# Mutating a nanobody against a bacterial response regulator

An aspartate, flanked by a lysine and an arginine, sits in a loop of the target, a response regulator transcription factor from an Actinomycetes bacterium. Beside this charged stretch lie helices that mix hydrophobic and polar side chains. The binder designed against this surface was a nanobody (VHH) of 113 residues.

Target sequence: MADLTPVNVLIAEDHPLFAESVEALLSSEKKIRVIGRAENGEEAARLASDLRPDVVLMDISMPVLDGFEAARQIREALPDTCILFLTGSNSPADLEQADAAGASGYVTKDRIATELVDAIFDAASC

Starting nanobody: DVQLVESGGGLVQPGGSLRLSCAASESIFKDYSMAWYRQGPGEQRELVAVILDIGIAVYADSVKGRFTISRDNAKNMVYLLMSNLRPEDTAVYYCNRLEREPWGQGTQVTVSS

Residues are numbered sequentially along each chain, without an antibody numbering scheme. Nothing was tested at the bench, and all structures and effects on binding described here are a model's predictions. Each variant was made from, and compared with, the best design so far, called the incumbent. The first incumbent was the starting nanobody, which could not be placed on the target with confidence.

## R97Y

R97Y, in CDR3, was predicted to impair binding. The mutation exchanged a flexible, positively charged side chain for a neutral aromatic one. Neither the starting design nor the variant had a reliable pose, so the result could not be traced to any contact. The nanobody kept Arg97.

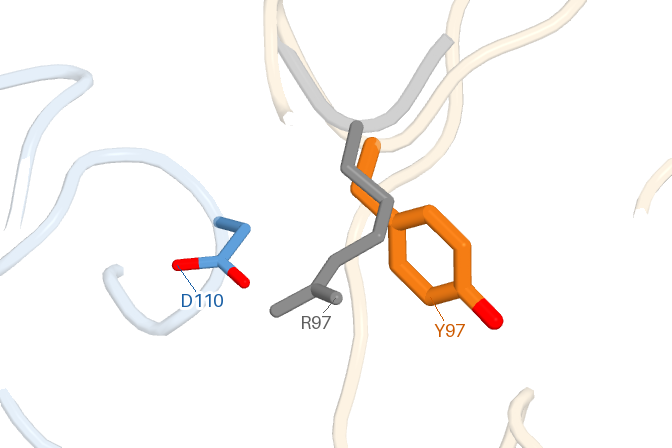
R97Y is shown with target Asp110; in the close-ups, the old side chain is gray, the new one orange and the target's residues blue. Here and below, any dashes link polar atoms that lie close in one sampled model; the description keeps to bonds found in a majority of the models.

## V58T

The CDR2 mutation V58T was predicted to improve binding, and the variant became the incumbent. With valine there had been no trustworthy pose, whereas Thr58 lay against Glu20 and Ser21 on a target helix and formed a hydrogen bond to Ser21.

Threonine has nearly the shape of valine, with a hydroxyl in place of one methyl group. The gain probably came from offering a hydrogen-bonding partner to a polar patch of the helix while preserving the bulk needed to pack there.

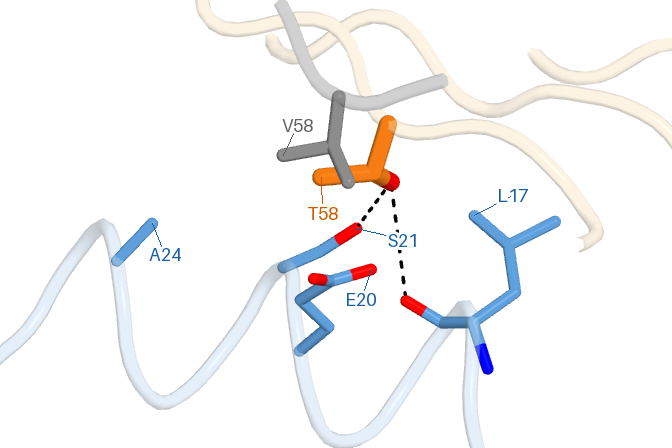
V58T is shown with target Leu17, Glu20, Ser21 and Ala24.

## D31E

D31E, in CDR1, left predicted binding essentially unchanged. Asp31 had made a backbone hydrogen bond to the target's Arg111, and the longer Glu31 formed a salt bridge with that arginine instead. Charge pairs on a protein surface often yield little, because both partners give up water and freedom of movement, which may explain why the exchange was even. The incumbent retained Asp31.

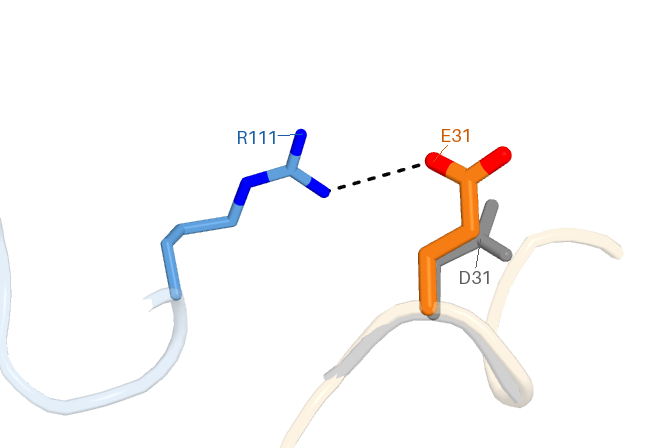
D31E is shown with target Arg111.

## S33A + Y59H

Together, S33A in CDR1 and Y59H in CDR2 were predicted to improve binding, and both were carried forward. Like the serine before it, Ala33 rested against the target's Asp110 and shared a backbone-to-backbone hydrogen bond with it. His59, like Tyr59, only grazed target Leu17 and Glu20.

The new contact appeared elsewhere, between the nanobody's Leu52 and the target's Ala113. A small adjustment in how the nanobody sat may have been responsible, but neither mutation was tested alone, so the credit could not be divided.

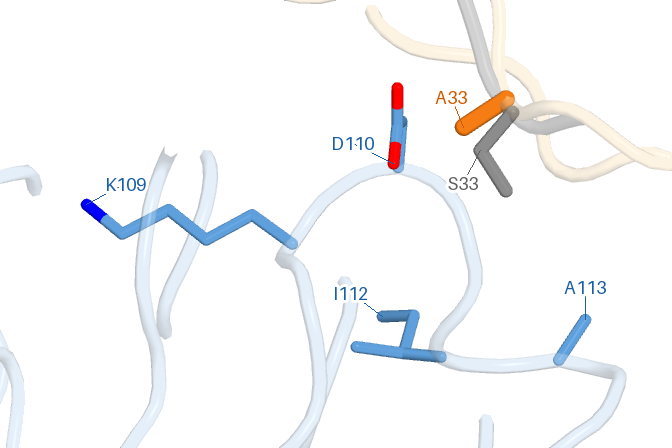
S33A is shown with target Lys109, Asp110, Ile112 and Ala113.

## T58S

T58S was predicted to impair binding, and Thr58 stayed. Serine preserved the hydrogen bond to the target's Ser21, but it packed against Leu17 rather than against Glu20 and Ser21.

Read alongside V58T, this suggested that CDR2 position 58 used both parts of threonine. Valine offered the branched shape without the hydroxyl, serine offered the hydroxyl without the branch, and each fared worse than the residue that combined them.

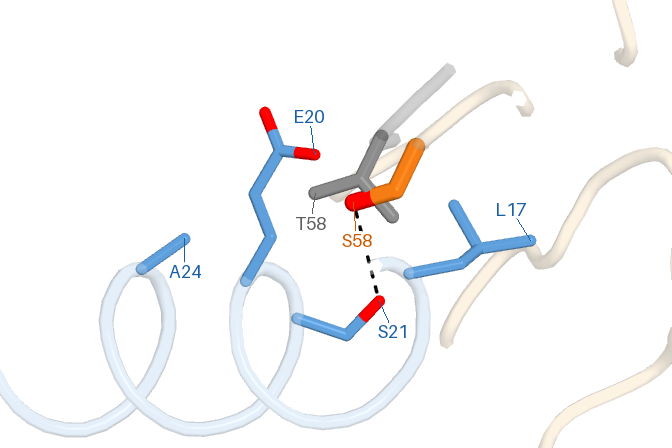
T58S is shown with target Leu17, Glu20, Ser21 and Ala24.

## T58A + R97T

Combining T58A in CDR2 with R97T in CDR3 was predicted to impair binding severely. In the incumbent, Thr58 had packed on target Glu20 and Ser21 and hydrogen-bonded to the latter, while Arg97 had lain against target Asp110 in a salt bridge. The variant had no dependable pose and was set aside.

Alanine cannot make a side-chain hydrogen bond, and threonine has neither the charge nor the reach of arginine. Removing polar contacts with both the helix and the loop plausibly left the nanobody poorly anchored, although the share of each mutation was unknown.

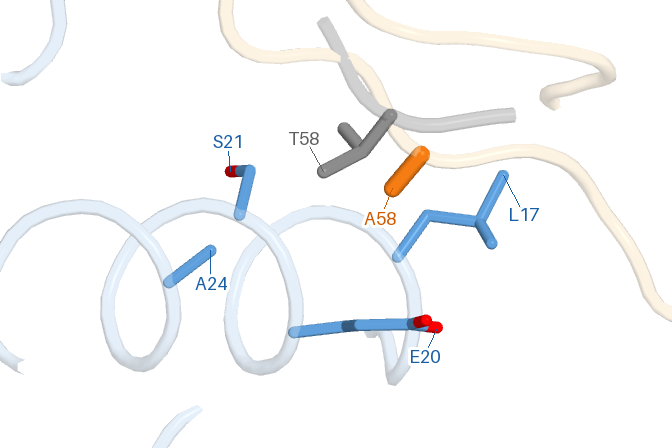
T58A is shown with target Leu17, Glu20, Ser21 and Ala24.

## Y32P

For Y32P, in CDR1, the model predicted a large impairment of binding. Tyr32 had packed against Asp110 and Arg111 of the target loop; with proline, the nanobody could no longer be confidently positioned.

Proline removes the broad aromatic surface and also restricts the backbone, here right beside the main-chain hydrogen bond made by the nanobody's Ala33. Either effect could have loosened CDR1 from the target. Tyr32 was retained.

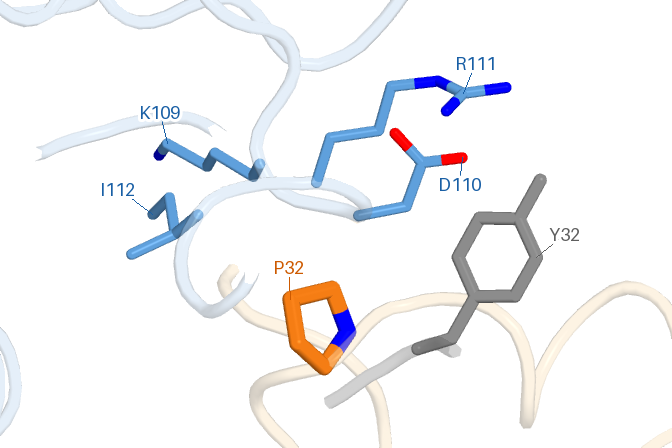
Y32P is shown with target Lys109, Asp110, Arg111 and Ile112.

## E99Y

E99Y, in CDR3, was predicted to improve binding greatly, and this variant replaced the incumbent. Glu99 had made no lasting contact with the target, but Tyr99 packed against Phe18 and Lys109. An aromatic ring suits such a pair, since it can lie against both a phenyl ring and the hydrocarbon stem of a lysine.

The neighboring CDR3 residues also changed roles, with Arg100 now packing on target Asp110 and Arg97 ceasing to do so. The benefit may therefore have combined new nonpolar contact with a more favorable arrangement of the loop.

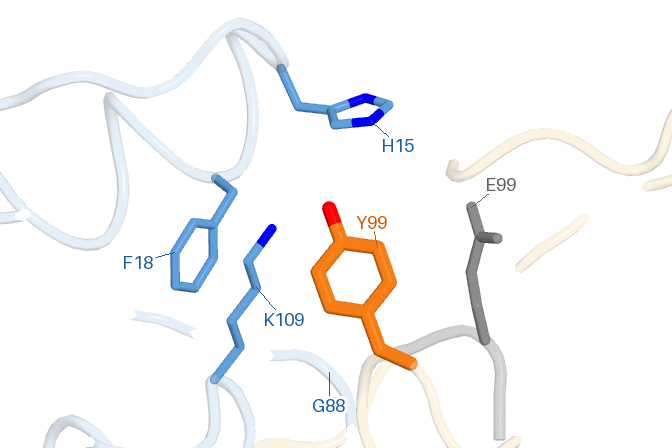
E99Y is shown with target His15, Phe18, Gly88 and Lys109.

## R97L + L98I

A large impairment of binding was predicted for the CDR3 pair R97L + L98I, which was not adopted. Contacts at the mutated positions hardly changed. Leu97 only brushed the target's Asp110, as Arg97 had, and Ile98 met Phe18, Lys109 and Asp110, as Leu98 had.

The difference lay next door, where the nanobody's Tyr99 left target Phe18 and instead packed on and hydrogen-bonded to His15. This hinted that the new hydrogen bond was a poor substitute for aromatic packing. Either the lost charge at position 97 or the altered branching at position 98 could have moved the tyrosine.

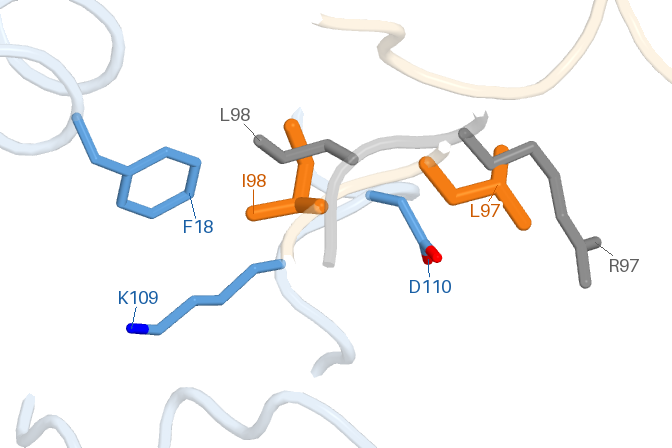
L98I and R97L are shown with target Phe18, Lys109 and Asp110.

## D53L + L98P

D53L in CDR2, paired with L98P in CDR3, was predicted to impair binding markedly, and the incumbent stood. Position 53 remained at the fringe of target Ala113 and Thr114 whether it held aspartate or leucine. Pro98 still touched target Asp110 but lacked the contacts Leu98 had made with Phe18 and Lys109.

Elsewhere, the nanobody's Leu52 lost its packing on Ala113, and its Thr58 gained a contact with Leu17. The short, rigid proline seemed the likelier source of the damage, although this variant could not separate it from D53L.

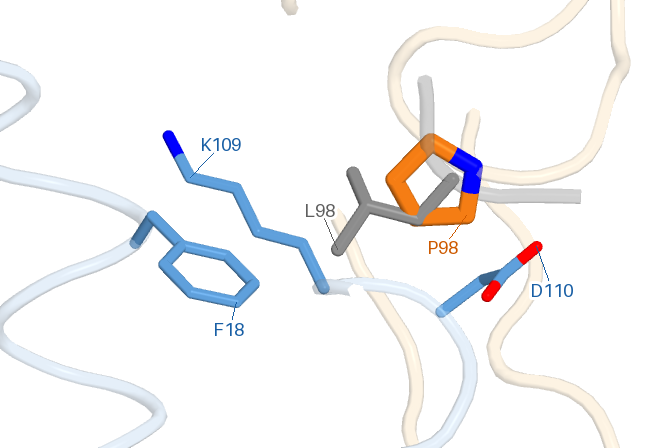
L98P is shown with target Phe18, Lys109 and Asp110.

## A33H

The CDR1 mutation A33H was predicted to impair binding sharply. Ala33 had sat against the target's Asp110, near enough for their backbones to hydrogen-bond, and with histidine no credible pose remained. Such a close approach probably left no room for an imidazole ring. Alanine was kept.

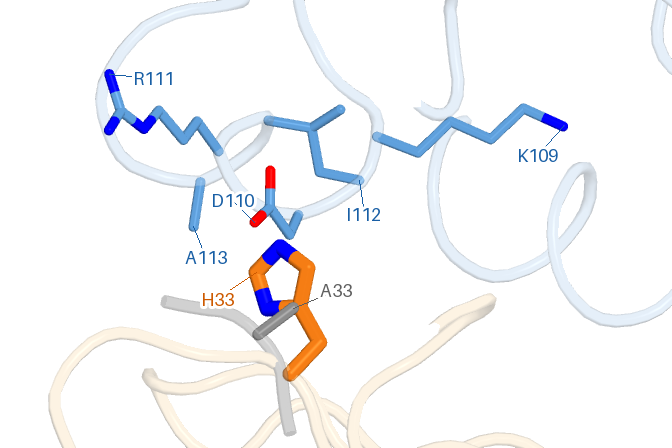
A33H is shown with target Lys109, Asp110, Arg111, Ile112 and Ala113.

## Y99V

Y99V was predicted to impair binding substantially, so Tyr99 remained in CDR3. Valine touched the target's Gly88 but made neither of the tyrosine's contacts with Phe18 and Lys109. Hydrophobic character alone thus appeared insufficient. Given that glutamate had also fared much worse than tyrosine, the position seemed to reward the reach and flat face of an aromatic ring.

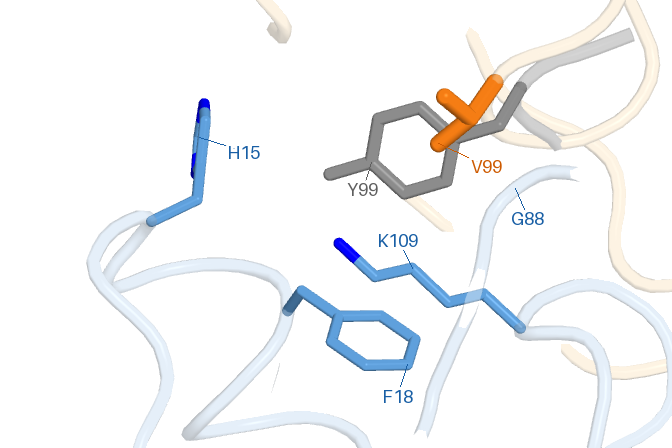
Y99V is shown with target His15, Phe18, Gly88 and Lys109.

## A33K

With A33K, binding was predicted to be greatly impaired, and the variant was discarded. The packing and backbone hydrogen bond between Ala33 and target Asp110 gave way to an uncertain pose. A lysine might in principle pair with that aspartate, but any such attraction was apparently outweighed by the difficulty of fitting a long, charged side chain into a tight space.

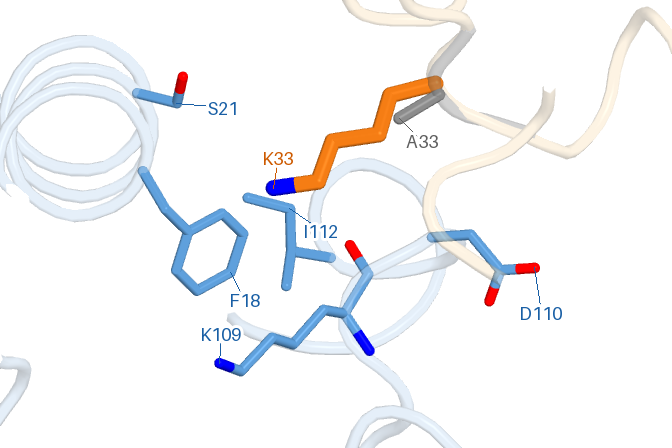
A33K is shown with target Phe18, Ser21, Lys109, Asp110 and Ile112, with the variant laid onto the earlier design's pose.

## A33N

A33N was predicted to impair binding heavily, and Ala33 was retained. Although asparagine is neutral and fairly compact, it too left the nanobody without a reliable pose, where alanine had held the backbone against target Asp110.

Histidine, lysine and asparagine differ in charge and shape, but all are larger than the serine and alanine that this position accommodated. Size was therefore the simplest explanation for the series.

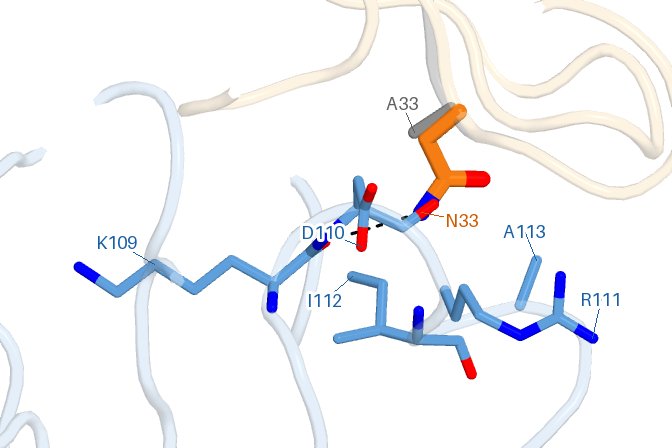
A33N is shown with target Lys109, Asp110, Arg111, Ile112 and Ala113.

## L52P

In CDR2, L52P was predicted to impair binding severely and was not kept. Leu52 had packed into a hydrophobic patch formed by the target's Leu25, Ile112 and Ala113, whereas the proline variant could not be placed with any assurance. Proline probably fell short of this patch, and its constrained backbone may also have distorted the loop.

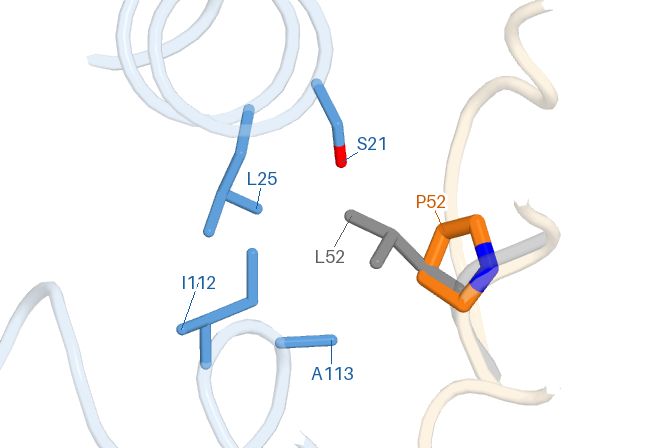
L52P is shown with target Ser21, Leu25, Ile112 and Ala113.

## L52I

L52I was predicted to impair binding by a wide margin, leaving the incumbent in place. Ile52 contacted the same target residues as Leu52, namely Leu25, Ile112 and Ala113. However, the nanobody's Ile54 lost its packing on Ala113, and its Thr58 gained a contact with Leu17.

Isoleucine branches closer to the backbone than leucine and may have nudged CDR2 out of position. These modest contact changes did not fully explain so large an effect.

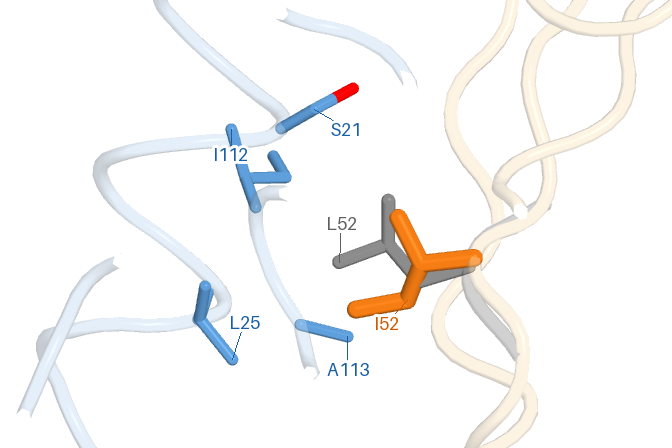
L52I is shown with target Ser21, Leu25, Ile112 and Ala113.

## The resulting design

The best design overall was the variant obtained with E99Y, which carried S33A + V58T + Y59H + E99Y. It was predicted to bind far better than the starting nanobody, and its interface was modelled with confidence.

Final nanobody: DVQLVESGGGLVQPGGSLRLSCAASESIFKDYAMAWYRQGPGEQRELVAVILDIGIATHADSVKGRFTISRDNAKNMVYLLMSNLRPEDTAVYYCNRLYREPWGQGTQVTVSS

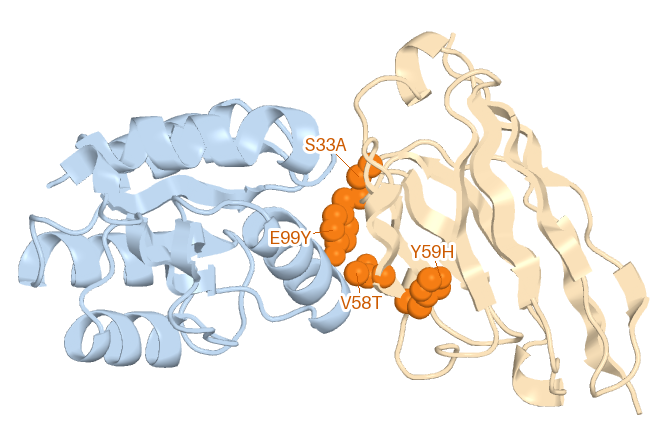
The whole final complex is shown with the target in pale blue, the binder in pale orange and the side chains that differ from the start as orange spheres.

## What the predictions favored at this site

At the target loop around Asp110, the predictions favored a close backbone approach by CDR1. This called for a very small residue at nanobody position 33, with Tyr32 lying against target Asp110 and Arg111. In the final model, the nanobody's Arg100 formed a salt bridge with Asp110, and its Asp31 made a backbone hydrogen bond to target Thr114.

At the target's Phe18 and Lys109, the preferred CDR3 residues were leucine at position 98 and an aromatic tyrosine at position 99. In CDR2, leucine at position 52 suited the patch of target Leu25, Ile112 and Ala113, while threonine at position 58 provided both packing and a hydrogen bond at target Ser21. The nanobody's Leu47, Val50, Ile54 and Ile56 added nonpolar contacts, and its Lys64 paired with target Glu20, but these positions were never varied.

The predictions disfavored larger side chains at position 33, proline at positions 32 and 52, valine or glutamate at position 99, and even the conservative exchanges T58S and L52I. Every variant that replaced Arg97 or Leu98 also fared worse, although most carried a second mutation. Overall, the modelled interface rewarded side chains of closely matched size and shape, while a new salt bridge or hydrogen bond did not by itself ensure better predicted binding.